Fitting a minibinder to the helical face of a STAS domain

The site on this STAS domain-containing protein from Pirellulaceae posed a problem of mixed chemistry. Its helices presented greasy leucines and isoleucines beside small polar groups, histidines and long, charged arginines. A binder had to cover the hydrocarbon without stranding polar atoms that had given up their water. All structures and binding effects described here were computed estimates, which only experiments could confirm.

The target sequence was: MVPSRREKTDIRLDDSVLVVAPTTKSISTRKHAKYFSADVAEHLTPTAVSRLRRVVIDLSGVQWVSSAGLNELIHLHSLARSAGTEMHLLGVCEAIRDVLRITRLERIFDVELSSWESASRSAEELNPSAS

The 64-residue starting binder was: QDLFPGIEPNIYEYDQNGVIEYLVLFYDEKTDDMVMPALMLPAKSKKEALEKAYKELEEYLANQ

Structure prediction before any mutation:
Amino acid sequence: MVPSRREKTDIRLDDSVLVVAPTTKSISTRKHAKYFSADVAEHLTPTAVSRLRRVVIDLSGVQWVSSAGLNELIHLHSLARSAGTEMHLLGVCEAIRDVLRITRLERIFDVELSSWESASRSAEELNPSAS
Amino acid sequence: QDLFPGIEPNIYEYDQNGVIEYLVLFYDEKTDDMVMPALMLPAKSKKEALEKAYKELEEYLANQ
């Protein structure tokens, strides 16, 4: 039996939390990133969002996110915020954490980044631009 | 005329407690790599934010 072509993103509702997990190890192409964000955005419609307290993007299986992927994560963050819902990243690996810091996007997703940084791997190494 | 051919901006408006700021990302359209760190810029409009962002991009590239 051939499963649907929608196996790219695992999306489920756990209580009032929308849990989103990419099924690939990377979000690297613009096309893949846009399909991912479109799948999530379908669950951020006015009807669906009224039942949501939180959106969690579970990146624990994801090893790399391209700039196109980051752009779509920011797009989803903006969409969730305008709908009155928080969005958090979970399971952010070291490579993706480094990209968020280098690109200065950690402030957008600071809740999960702060949790990640409490492990103190390199938390004291660099601050946001000092000047 | 494009001062930075092959570099594409994306821009998002953020309202933080009544303060409007713009998040601007520059990426290489061929590689999809970000060209510089994200910019969070106060501005009165999207157009003003992009003008500020391109100035930042120019300075960033000149200092690399």

This starting binder had no reliably modelled position on the target. Each candidate was made from the working design, meaning the best so far, and compared with it. Replacements always refer to binder residues.

The first candidate, Met34Lys, was predicted to impair binding. It put a charge in place of a flexible, nonpolar loop side chain. Neither version docked convincingly, so no particular contact could be blamed.

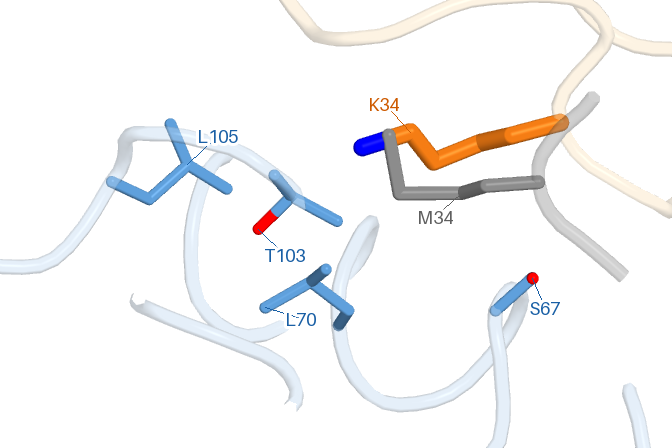
Met34Lys near target Ser67, Leu70, Thr103 and Leu105, with the old side chain gray, the new one orange and target residues blue, as in the other close-ups. Dashes in these pictures mark polar contacts in a single prediction; the discussion ignores those that don't recur across predictions.

Tyr12Leu, in the first strand, also scored below the starting design. Leucine kept some hydrophobic bulk but gave up the ring and hydroxyl. The binder's placement remained uncertain, leaving the cause open.

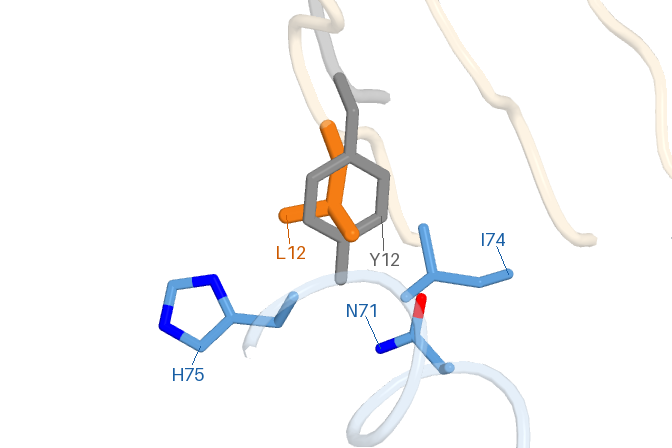
Tyr12Leu with target Asn71, Ile74 and His75.

Further along that strand, Tyr14Trp was predicted to be neutral. The model did now settle the larger ring against target His77, Ser78, Arg81 and Ile108, a reasonable home for a flat aromatic group. Those contacts brought no clear gain, however, and tyrosine stayed.

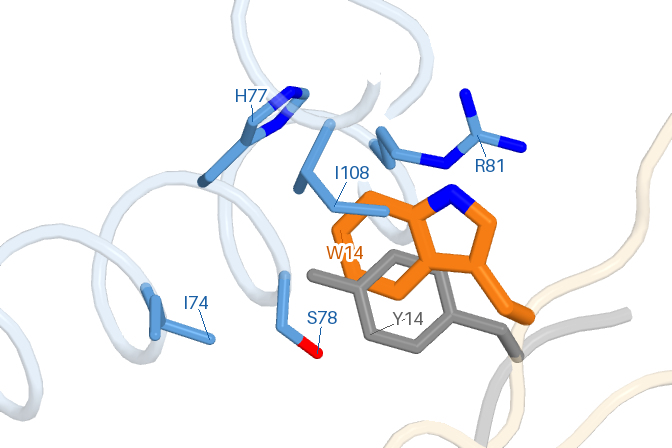
Tyr14Trp with target Ile74, His77, Ser78, Arg81 and Ile108.

Asp2Pro was predicted to be tolerated, without benefit. It removed a charge and restricted the backbone in the N-terminal loop, but the binder still found no definite seat, and the replacement was dropped.

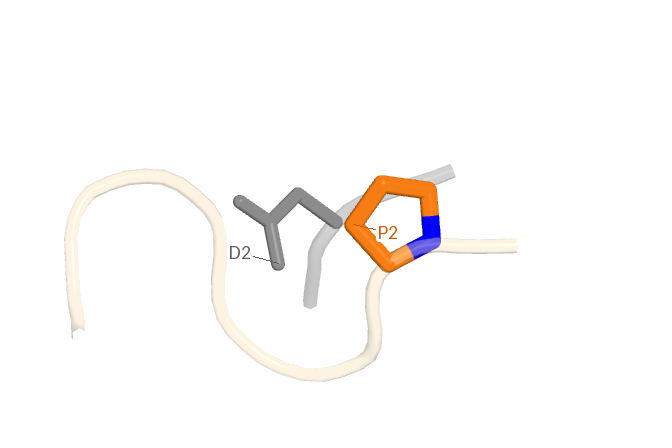
Asp2Pro, with no target residue close enough to draw.

With Tyr14Arg and Met40Asn together, the modelled interaction got weaker. Both made strand positions more polar, in the first and third strands respectively. Without a trustworthy complex, their effects could be neither explained nor separated.

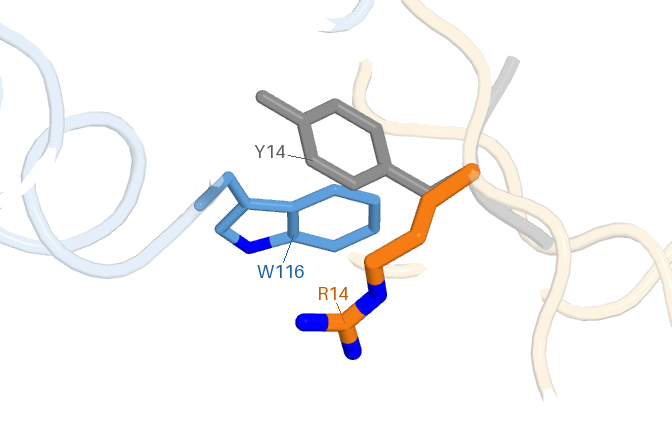
Tyr14Arg with target Trp116, the old binder laid onto the new pose.

Asn10Glu was predicted to be deleterious. A neutral amide in the first strand became a longer, negatively charged side chain. Again there was no dependable interface to interpret, and the starting sequence remained the working design.

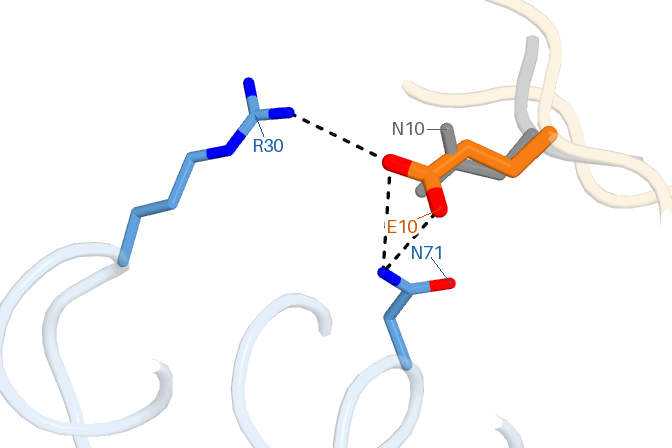
Asn10Glu with target Arg30 and Asn71.

The next candidate combined Gln16Asn with Tyr27Met, and the modelled interaction became far stronger. The binder now took up a defined position. Asn16, in the first strand, hydrogen-bonded to target Arg81, while Met27, in the second, rested against target Ser67. A slim, flexible methionine may have fitted where a rigid ring could not, though neither replacement was tested alone. Both were carried forward.

In this new working design, the binder's Asn10 and Tyr12 hydrogen-bonded to target Asn71, and Tyr14 to target His77. The binder's loop residues from Asp32 to Ala38 reached target Arg30, Ser67 and the stretch from Thr103 to Leu105.

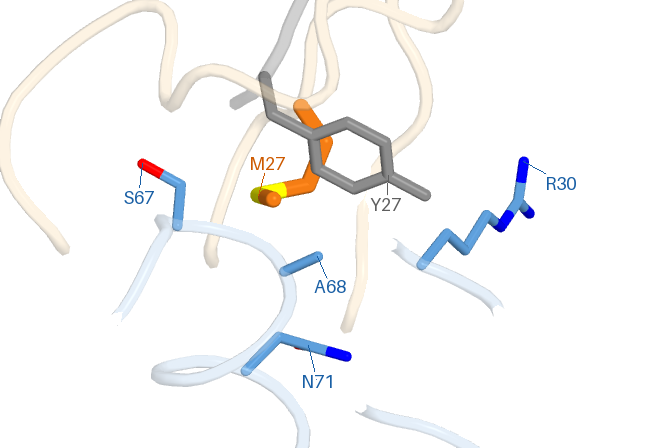
Tyr27Met with target Arg30, Ser67, Ala68 and Asn71.

Leu25Tyr with Met34Leu scored far below the working design. In the loop, Leu34 preserved methionine's backbone hydrogen bond to target Ser67 and its contact with Thr103. In the second strand, Leu25 had leaned on target Asn71, and Tyr25 added a hydrogen bond to it and a contact with Ile74. Meanwhile, the binder's Asn10 and Tyr12 lost their bonds to Asn71. The bulkier ring plausibly disturbed that network, although a cost from Leu34 could not be excluded. A new hydrogen bond can come at the price of existing ones.

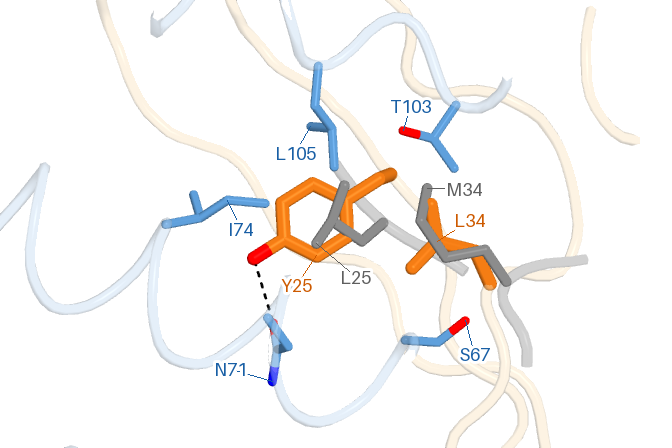
Met34Leu and Leu25Tyr with target Ser67, Asn71, Ile74, Thr103 and Leu105.

Met27Ser was predicted to be severely damaging. Serine gave up methionine's packing against target Ser67 and hydrogen-bonded to Asn71 instead, while the binder's Tyr12 lost its own bond to that residue. As this was a single replacement, it suggested that position 27 served better as nonpolar filling than as another polar partner for Asn71.

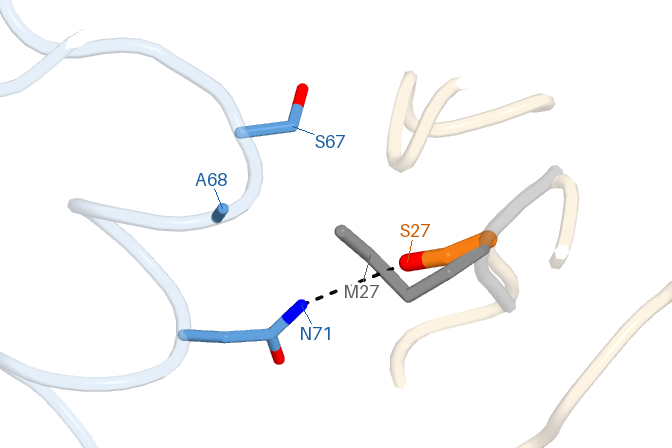
Met27Ser with target Ser67, Ala68 and Asn71.

Pairing Tyr12Val with Pro37Ala was predicted to impair binding greatly, and the defined docking was lost. Tyr12 had hydrogen-bonded to the side chain and backbone of target Asn71 while lying against Ile74, His75 and Ser78. Valine had neither the reach nor the hydroxyl for that job. Pro37 had touched target Arg104 and probably stiffened its own loop, so either loss could have mattered.

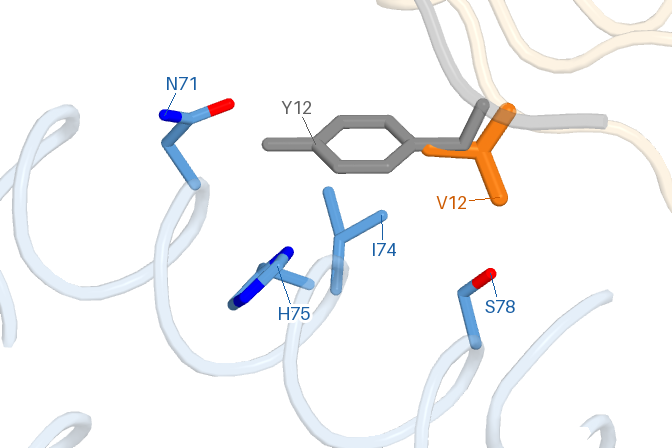
Tyr12Val with target Asn71, Ile74, His75 and Ser78.

A candidate carrying Tyr12Arg, Tyr14Trp, Leu25Gln and Met34Tyr gave a much weaker modelled interaction. All the original residues had touched the target, and the variant could no longer be placed reliably. Arg12 brought charge to a site beside target Ile74, Gln25 offered another amide near Asn71, and positions 14 and 34 grew bulkier. Tryptophan's earlier neutrality came from a different background and did not clear it here.

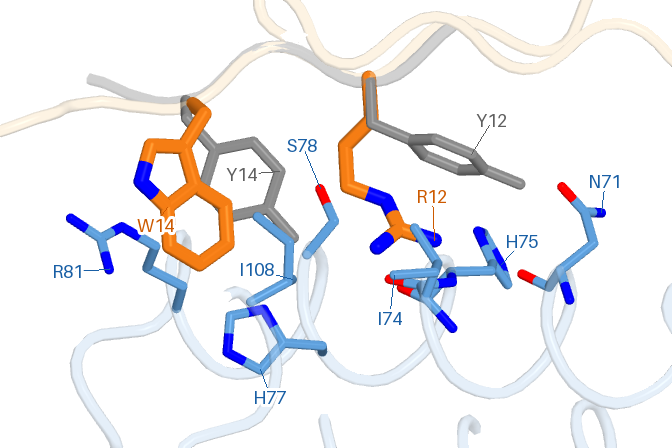
Tyr14Trp and Tyr12Arg with target Asn71, Ile74, His75, His77, Ser78, Arg81 and Ile108, the variant laid onto the earlier design's pose.

Tyr14Gln on its own scored far below the working design. Tyrosine had hydrogen-bonded to target His77 and lain against both His77 and Arg81, whereas glutamine only grazed those residues and Ile108. Histidine and arginine have flat groups that pair well with aromatic rings. Together with the earlier tolerance of tryptophan, this suggested that a broad ring mattered more than hydrogen-bonding capacity alone.

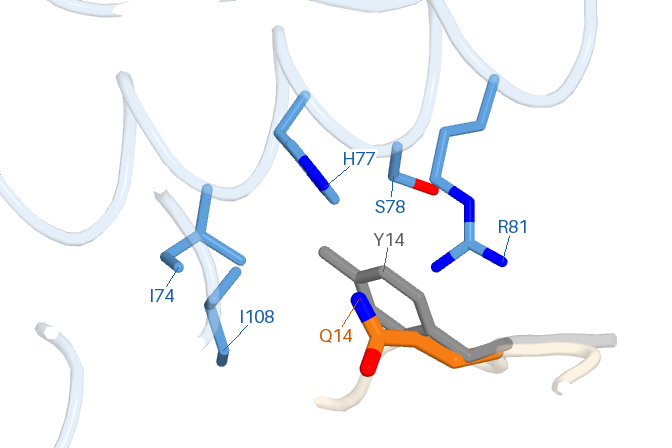
Tyr14Gln with target Ile74, His77, Ser78, Arg81 and Ile108.

The combination of Asn10Thr, Glu13Val, Asp32Leu and Ala38Asp was predicted to be highly deleterious, leaving no credible docking. Asn10 had bonded to target Asn71, Glu13 had only brushed Ser78, and Asp32 had sat against Arg30, where its negative charge was presumably welcome. Ala38 had formed a main-chain hydrogen bond with target Thr103 and nestled against Leu105. A carboxylate might have been costly beside that leucine, but the other replacements were suspects too.

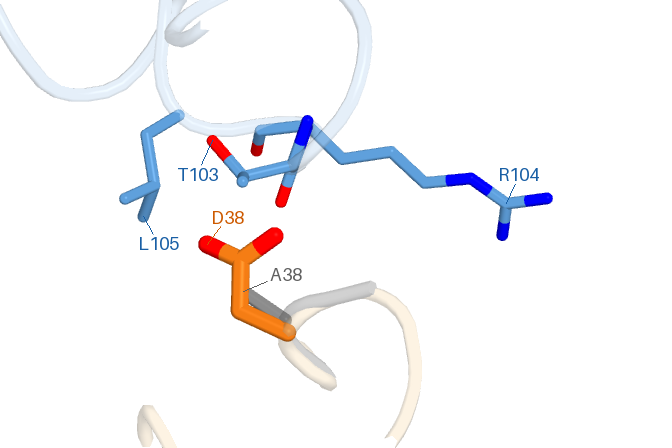
Ala38Asp with target Thr103, Arg104 and Leu105, the variant laid onto the earlier design's pose.

Ala38Ser alone was predicted to improve binding. Serine retained the main-chain bond to target Thr103 and the contact with Leu105. Its hydroxyl added hydrogen bonds to the Thr103 backbone and to Arg107, and its own backbone engaged Arg107 as well. The residue was apparently small enough to keep alanine's fit while satisfying nearby polar groups. It joined the working design.

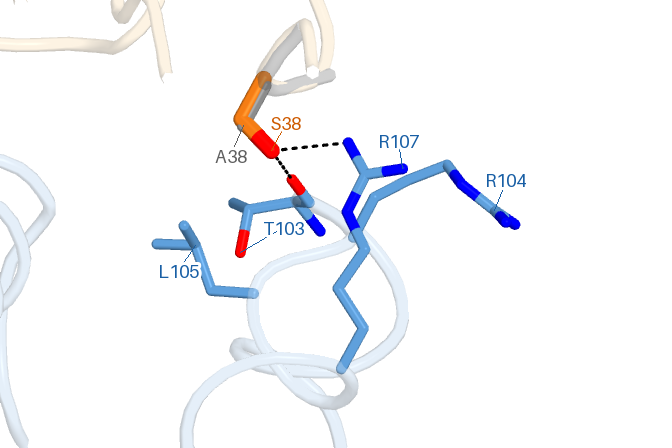
Ala38Ser with target Thr103, Arg104, Leu105 and Arg107.

Glu13Pro, Val24Ile, Pro42Glu and Ala53Gly, made together, were predicted to be beneficial and were all kept. They lay in the first, second and third strands and the helix, respectively, and none held a steady target contact before or after. Elsewhere, the binder's Met27 gained contact with target Asn71, while Asn10 lost its hydrogen bond to it. A subtle shift in the scaffold was possible, but the contacts did not explain the gain.

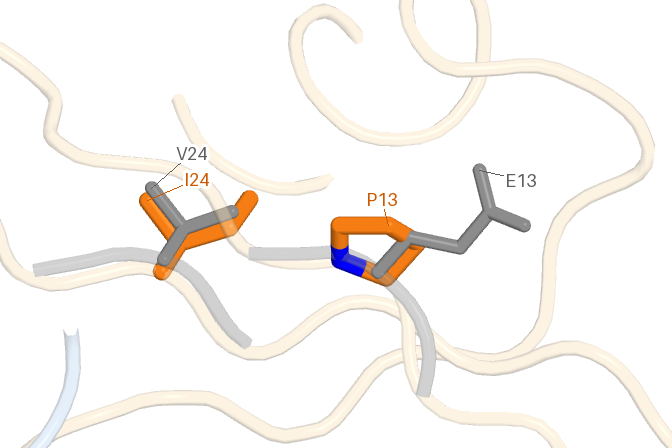
Glu13Pro and Val24Ile, with no target residue close enough to draw.

With Leu23Glu, Met34Lys, Pro37Thr and Ser38Glu, the modelled interaction weakened sharply and the binder lost its defined placement. Leu23, in the second strand, had covered the target's hydrophobic Ile74, Leu105 and Ile108, an unpromising place to bury a charge. Met34 and Pro37 had both rested on target Thr103, and glutamate was probably too long to reproduce the close bonds of Ser38. No single replacement could be held responsible.

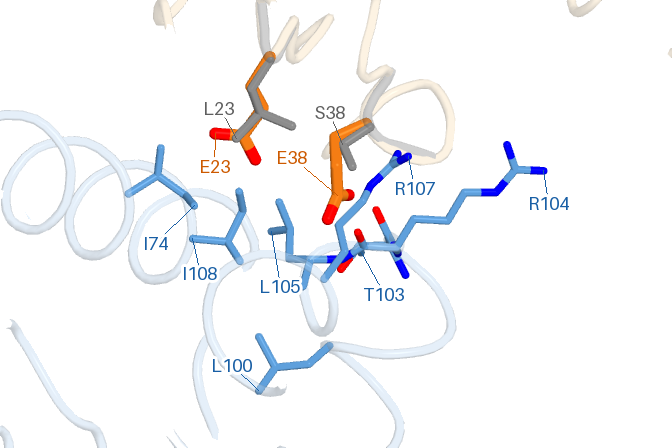
Ser38Glu and Leu23Glu with target Ile74, Leu100, Thr103, Arg104, Leu105, Arg107 and Ile108, the variant laid onto the earlier design's pose.

The best design overall therefore carried Glu13Pro, Gln16Asn, Val24Ile, Tyr27Met, Ala38Ser, Pro42Glu and Ala53Gly. It scored far above the start and had a confidently predicted interface, in which target Arg81 was hydrogen-bonded by the backbone of the binder's Asp15 rather than by Asn16.

Its sequence was: QDLFPGIEPNIYPYDNNGVIEYLILFMDEKTDDMVMPSLMLEAKSKKEALEKGYKELEEYLANQ

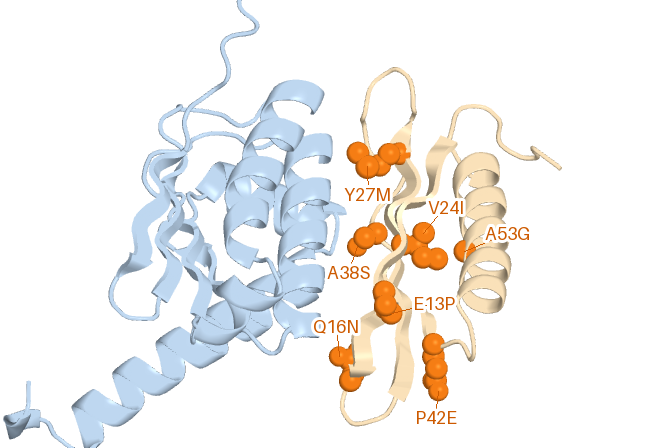
The whole final complex, with the target pale blue, the binder pale orange and side chains that differ from the start shown as orange spheres.

Against this target, the predictions favored aromatic residues on the binder's first strand: Tyr12 bonding to target Asn71 and covering Ile74, His75 and Ser78, and Tyr14 lying against His77, Arg81 and Ile108. On the second strand they favored aliphatic side chains, with Leu23 over the target's hydrophobic cluster and Leu25 and Met27 beside Asn71. In the loop, a small hydroxyl at position 38 suited target Thr103 and Arg107, supported by the binder's Met34 and Pro37 on Thr103 and Asp32 next to Arg30. The evidence for Leu23, Leu25, Asp32 and Pro37 was less direct, since they were only changed alongside other residues. The predictions argued against removing either ring, adding hydrogen-bond partners that displaced Tyr12 from target Asn71 and, more tentatively, placing charges at binder positions 23, 34 or 38.